# Nanobody substitutions at a helical site on an Hpt domain-containing protein

The target was an Hpt domain-containing protein from a Xanthomonadales bacterium, and the sequence used may represent a single domain. The site lay on helices that present small and hydrophobic side chains among several lysines and arginines.

Target sequence: MTRLSSEAQAQQARLQQKYFDSLPAKRASLAGDWERVQSSDWSDAALAALKAGVHRLAGSAGSYGFDQLGEAAAQLESSLRSGSGAAGFRELIGRQVRELQQALDDGESMACLPRTSKHR

Starting nanobody: QVQLVESGGGLVQAGGSLRLSCAASGSIFGVLRAGWYRQAPGKQRELVAAIYSNGITEYADSVKGRFTLSRDNAKNTVYLQMNSLKPEDTAVYYCNVVDDLAYWGQGTQVTVSS

All structures and binding outcomes described here were computed, not measured. Numbering is sequential along each chain and follows no antibody scheme.

Initially, the binder's CDR1 lay against target Ala25, Lys26 and Ser29, and CDR2 extended from Ala25 to Arg36. CDR3 met the target stretch from Lys18 to Lys26, along with Arg56 and Tyr64. Each candidate carried one substitution and was compared with the current lead, the best design up to that point.

## 1. V98I

V98I in CDR3 was predicted to be neutral. Isoleucine rested against target Ser22 and Ala25 as valine had, so its extra carbon found no new partner. Binder Asp100 picked up a contact with target Ser60 without evident benefit, and the starting design remained the current lead.

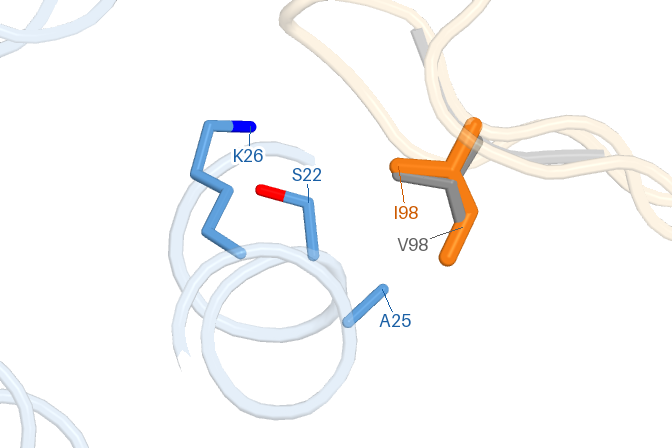
V98I beside target Ser22, Ala25 and Lys26, with the old side chain gray, the new one orange and target residues blue. In every panel, a dashed line is a polar contact in that particular model; the description keeps to bonds found in a majority of the models.

## 2. Y52W

Predicted binding was essentially unchanged by Y52W in CDR2, which was not retained. The larger ring kept tyrosine's contacts with target Ala25 and Ala28 and added Ser29. Backbone hydrogen bonds from binder Asn54 to target Arg36 and from binder Asp99 to target Lys26 disappeared, possibly offsetting that gain.

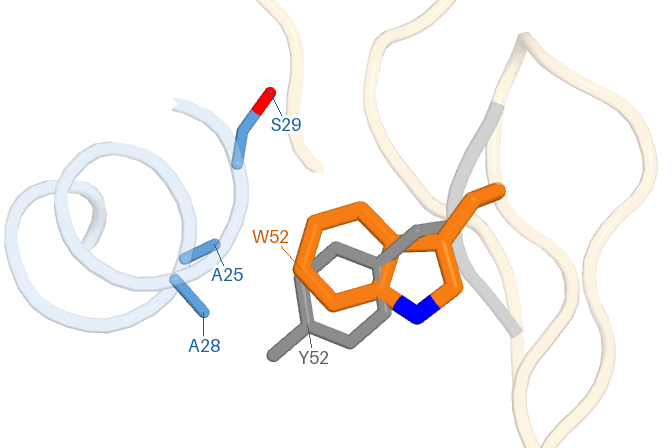
Y52W with target Ala25, Ala28 and Ser29.

## 3. N54H

N54H in CDR2 performed on a par with the current lead in silico and was set aside. Asparagine had hydrogen-bonded to the backbone of target Ser29 and, through its own backbone, to Arg36. Histidine bonded to Arg36 alone, and binder Tyr52 lost contact with target Ala25, suggesting that the original arrangement was not essential.

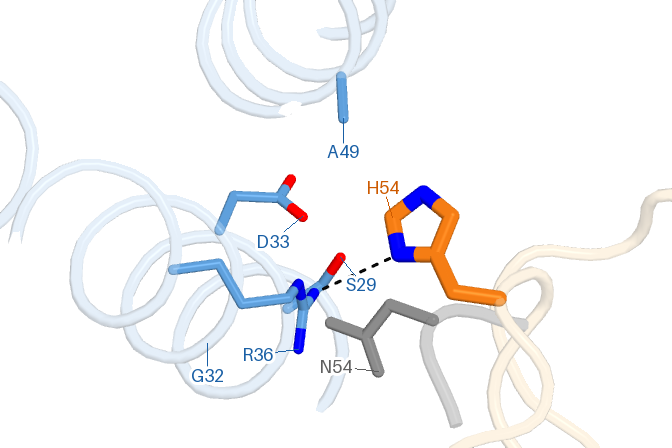
N54H with target Ser29, Gly32, Asp33 and Arg36.

## 4. L101Y

L101Y in CDR3 was predicted to be strongly deleterious. Leucine had nestled against target Lys18, Tyr19 and Tyr64, whereas the variant could not be placed reliably on the target. Tyrosine may have been too bulky for this largely nonpolar patch.

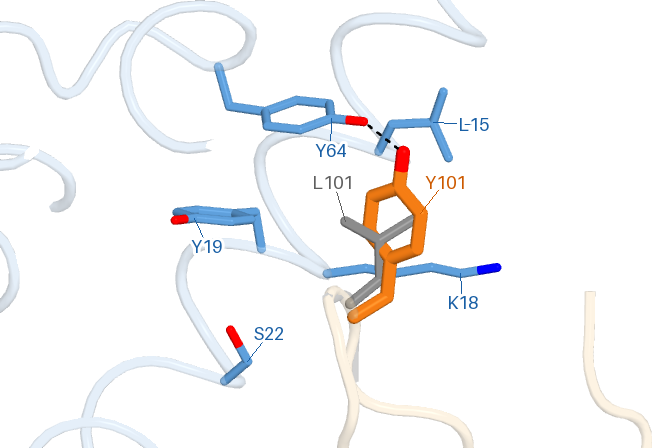
L101Y with target Leu15, Lys18, Tyr19 and Tyr64.

## 5. D99Q

With D99Q in CDR3, the nanobody was about as likely to bind, by the model, and the current lead stood. Glutamine preserved the backbone hydrogen bond to target Lys26 but, being uncharged, gave up the salt bridge to Arg56. That ion pair apparently contributed little net benefit.

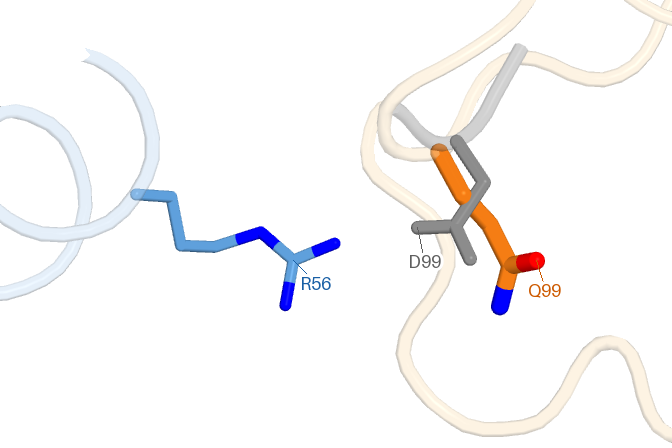
D99Q with target Arg56.

## 6. L32W

L32W in CDR1 was predicted to improve binding and was carried forward. Leucine had contacted target Ala25, Lys26 and Ser29. Tryptophan left Ala25, kept the others and extended to Leu30, Gly53, Arg56 and Leu57.

The broad indole ring probably covered nonpolar surface between helices that leucine could not reach. This appeared to outweigh losing the contact of binder Tyr52 with target Ala25 and the backbone hydrogen bonds of binder Asn54 and Asp99 to target Arg36 and Lys26, respectively.

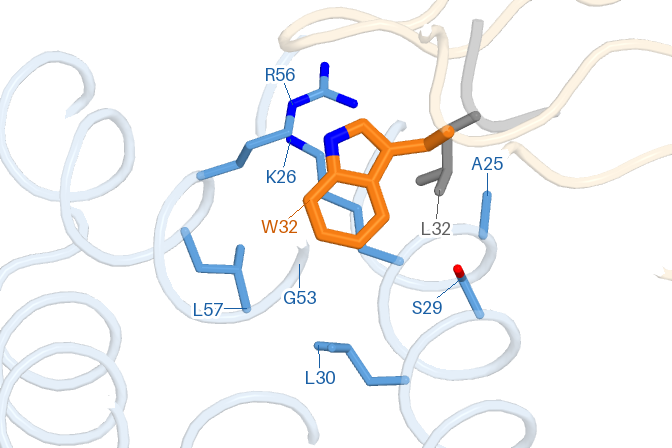
L32W with target Lys26, Ser29, Leu30, Gly53, Arg56 and Leu57.

## 7. L101I

The L101I candidate underperformed the current lead in silico. In that lead, leucine touched target Leu15 as well as Lys18, Tyr19 and Tyr64, and isoleucine kept all but Leu15. Because the side chains are isomers, the difference probably reflected shape, with isoleucine branching closer to the backbone.

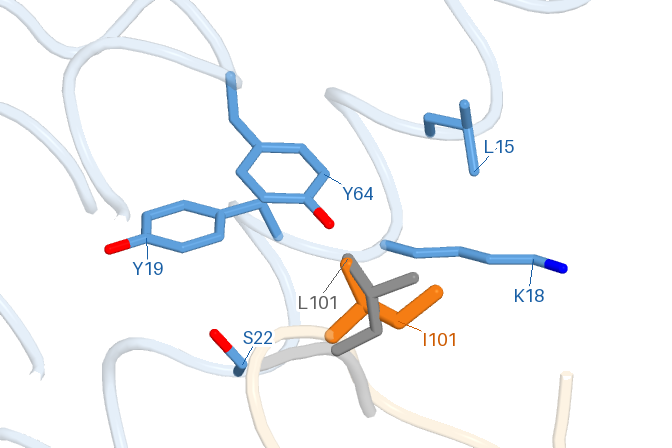
L101I with target Leu15, Lys18, Tyr19 and Tyr64.

## 8. I56D

Predicted binding was stronger with I56D in CDR2, which joined L32W in the current lead. Isoleucine had no persistent target contact at this stage, while aspartate formed a salt bridge with target Arg36. The gain plausibly came from replacing an idle hydrophobic group with a complementary charge.

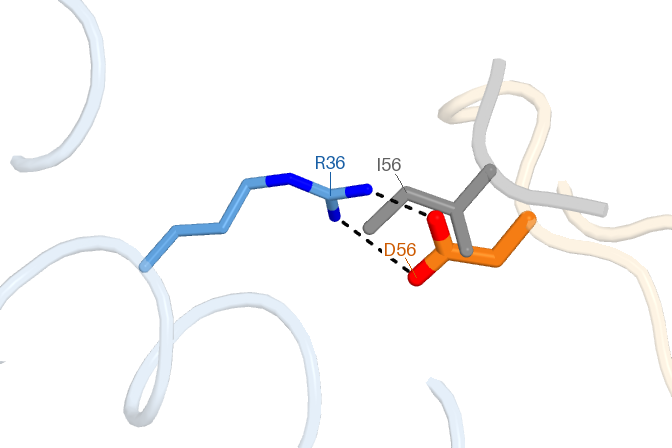
I56D with target Arg36.

## 9. R33P

R33P in CDR1 made the nanobody far less likely to bind, by the model. Arginine had leaned on target Ala25, and no dependable binding orientation emerged with proline. That modest contact hardly explained so large an effect. Proline restricts the backbone and lacks an amide hydrogen, so it may have distorted the segment carrying binder Trp32.

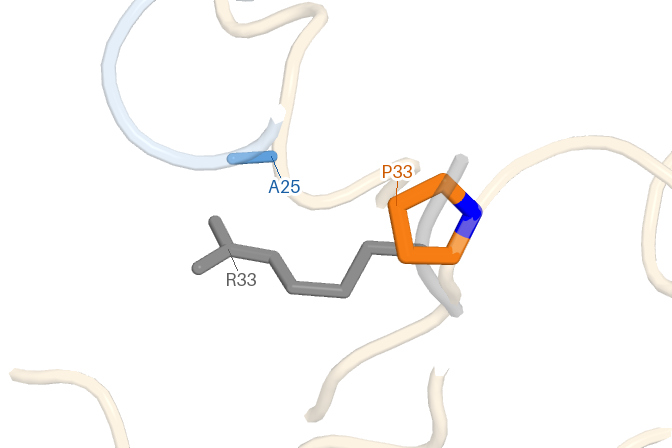
R33P near target Ala25, with the variant overlaid on the earlier design's pose.

## 10. L101D

L101D was predicted to impair binding severely. Leucine had lain against target Lys18, Tyr19 and Tyr64, but with aspartate the placement of the nanobody became uncertain. Despite the nearby lysine, burying a short, charged group against aromatic rings was probably too costly.

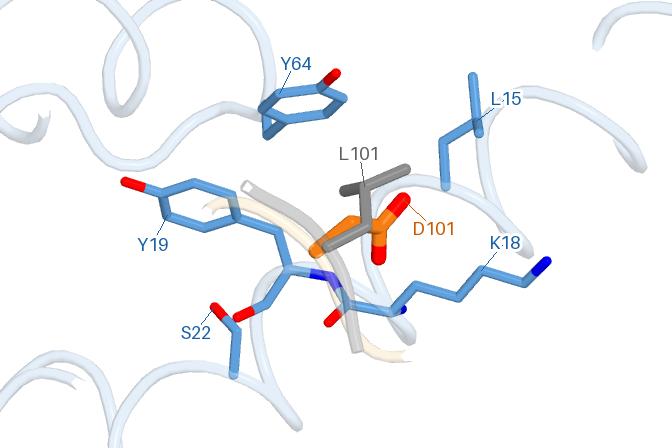
L101D near target Leu15, Lys18, Tyr19 and Tyr64, with the variant overlaid on the earlier design's pose.

## 11. N54Y

N54Y was predicted to be deleterious. In the current lead, asparagine now hydrogen-bonded to target Asp33. Tyrosine exchanged that bond for packing against Ser29, Asp33 and Arg36. A compact hydrogen-bonding group seemed to suit this polar surface better, consistent with the earlier tolerance of histidine.

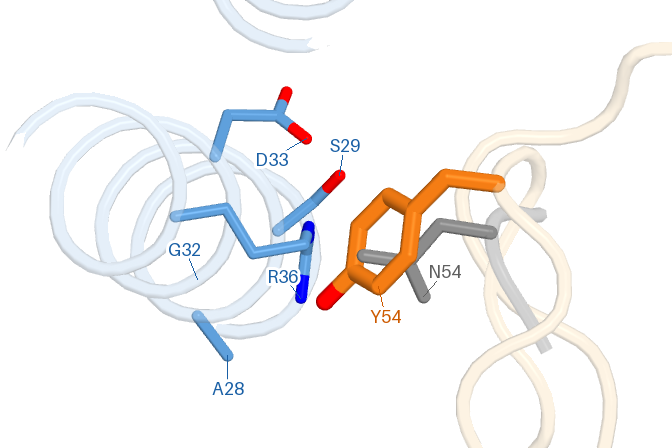
N54Y with target Ser29, Asp33 and Arg36.

## 12. Y52L

Predicted binding was weaker after Y52L. Tyrosine had spanned target Ala25, Ala28 and Ser29, whereas leucine reached only Ala28. A new hydrogen bond between binder Ser53 and target Ser29 did not compensate. These small target residues likely formed a shallow surface better covered by a flat ring.

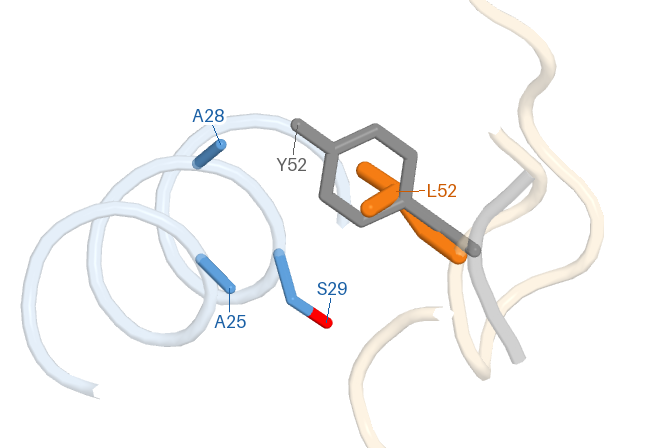
Y52L with target Ala25, Ala28 and Ser29.

## 13. D99R

The D99R candidate underperformed in silico by a wide margin. The salt bridge to target Arg56 was lost, and the nanobody adopted a different pose in which its new arginine only grazed target Ala10 and Ala13. Since glutamine had been tolerated earlier, added bulk or repulsion from target Arg56 and Lys26 was a likelier cause than the missing bridge.

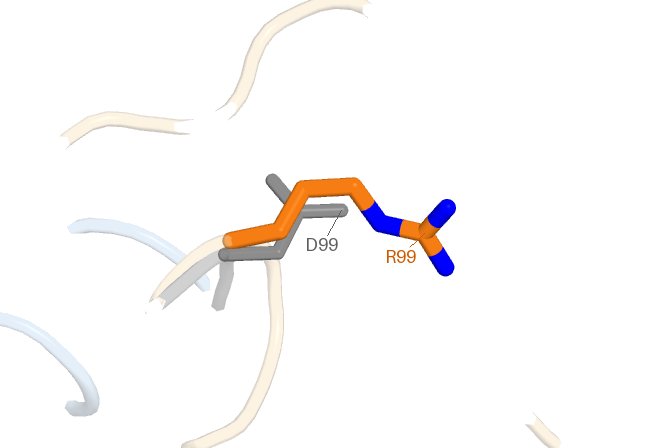
D99R with the old binder overlaid on the new pose and no target residue near enough to draw.

## 14. G30S

G30S in CDR1 was predicted to be neutral and was not adopted. Both glycine and serine hydrogen-bonded to target Arg56 through the binder backbone. Such a bond needs no side chain, which may explain why adding a small one made little difference.

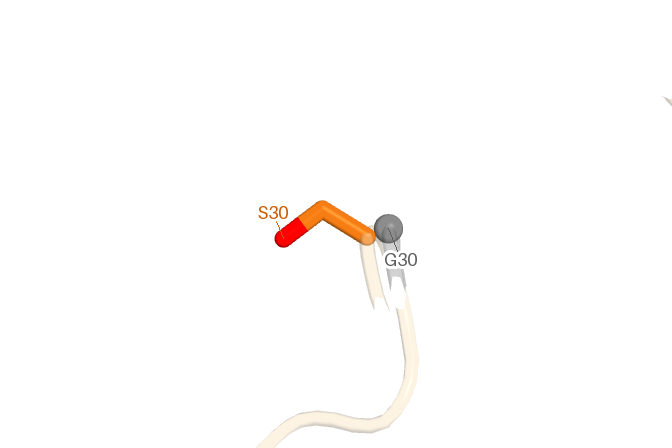
G30S, with no target residue near enough to draw.

## 15. A102I

A102I in CDR3 was predicted to be beneficial and entered the current lead alongside L32W and I56D. Isoleucine retained alanine's backbone-to-backbone hydrogen bond with target Lys18 and its contacts with Asp21 and Ser22. It also packed against Lys18, as binder Tyr103 now did. The larger side chain probably made use of the lysine's hydrocarbon stem, which offers nonpolar surface beneath the charged tip.

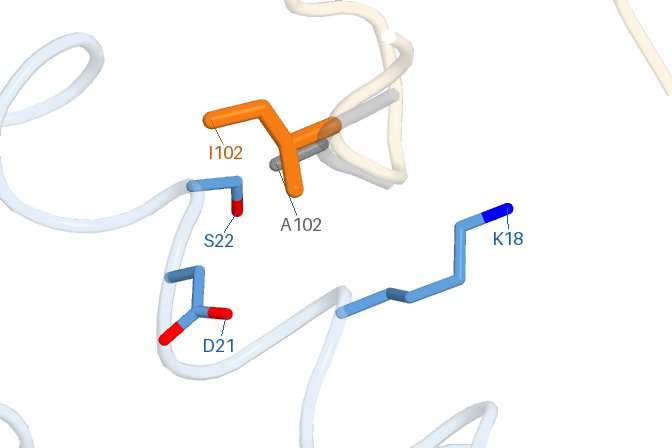
A102I with target Lys18, Asp21 and Ser22.

## 16. Y52T

By the model, the Y52T candidate was less likely to bind. Tyrosine had covered target Ala28 and Ser29, but threonine merely brushed Ser29. It was presumably too short to replace the ring, supporting an aromatic preference at this position.

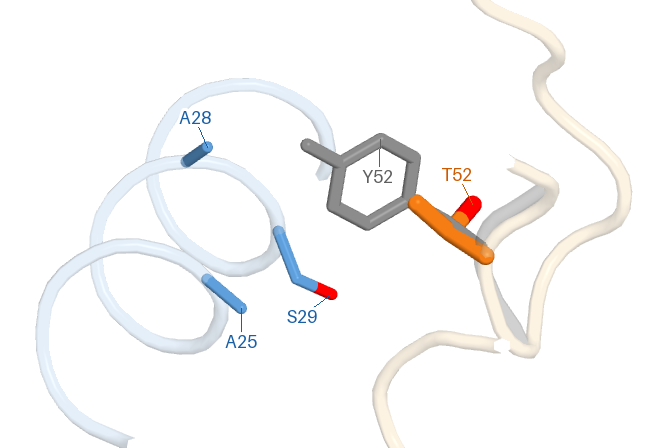
Y52T with target Ala25, Ala28 and Ser29.

## 17. W32Q

Predicted binding was much weaker with W32Q. Tryptophan had engaged target Lys26, Ser29, Leu30, Gly53, Arg56 and Leu57, while glutamine held no lasting contact. The pose shifted, and target Lys18 lost both its backbone hydrogen bond with binder Ile102 and its contact with binder Tyr103. These losses in another loop suggested that tryptophan helped position the whole nanobody.

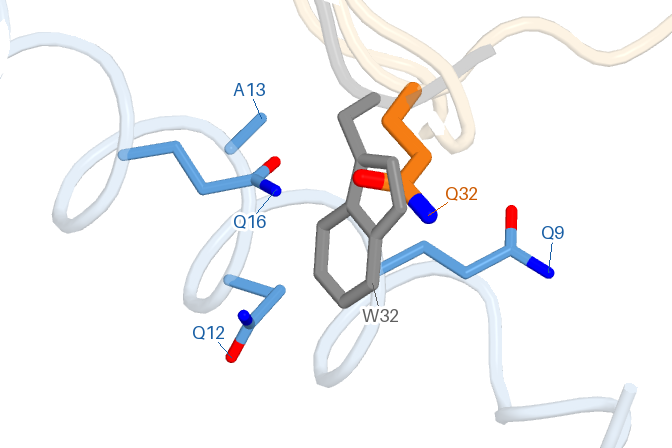
W32Q near target Gln9, Gln12, Ala13 and Gln16, with the old binder overlaid on the new pose.

## Final design and target preferences

The best design combined L32W, I56D and A102I. It far outperformed the starting nanobody in silico, and its interface was predicted with confidence.

Final sequence: QVQLVESGGGLVQAGGSLRLSCAASGSIFGVWRAGWYRQAPGKQRELVAAIYSNGDTEYADSVKGRFTLSRDNAKNTVYLQMNSLKPEDTAVYYCNVVDDLIYWGQGTQVTVSS

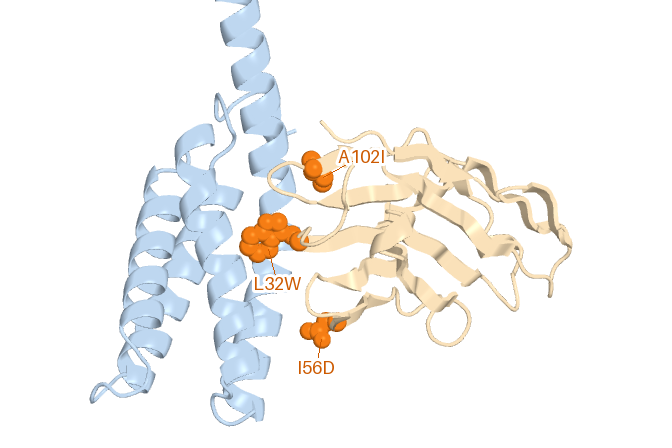
The final complex, with the target pale blue, the binder pale orange and the side chains changed by L32W, I56D and A102I as orange spheres.

The predictions favored a binder with hydrophobic anchors in CDR1 and CDR3: tryptophan at position 32, reaching target Leu30 and Leu57, and leucine at 101, against target Tyr19 and Tyr64. They also favored an aromatic ring at 52 over target Ala28 and Ser29, and isoleucine over alanine at 102 beside target Lys18. At the polar end of the site, they preferred a compact hydrogen-bonding residue at 54 and aspartate at 56 opposite target Arg36. Backbone hydrogen bonds from binder Gly30 to target Arg56, and from binder Asp100 to target Ser22 and Lys26, accompanied these contacts.

Modest changes at binder positions 30, 98 and 99 were tolerated without gain. The predictions argued against glutamine at 32, proline at 33, smaller nonaromatic residues at 52, tyrosine at 54, arginine at 99 near the target's basic residues, and a bulkier, charged or differently branched replacement for Leu101.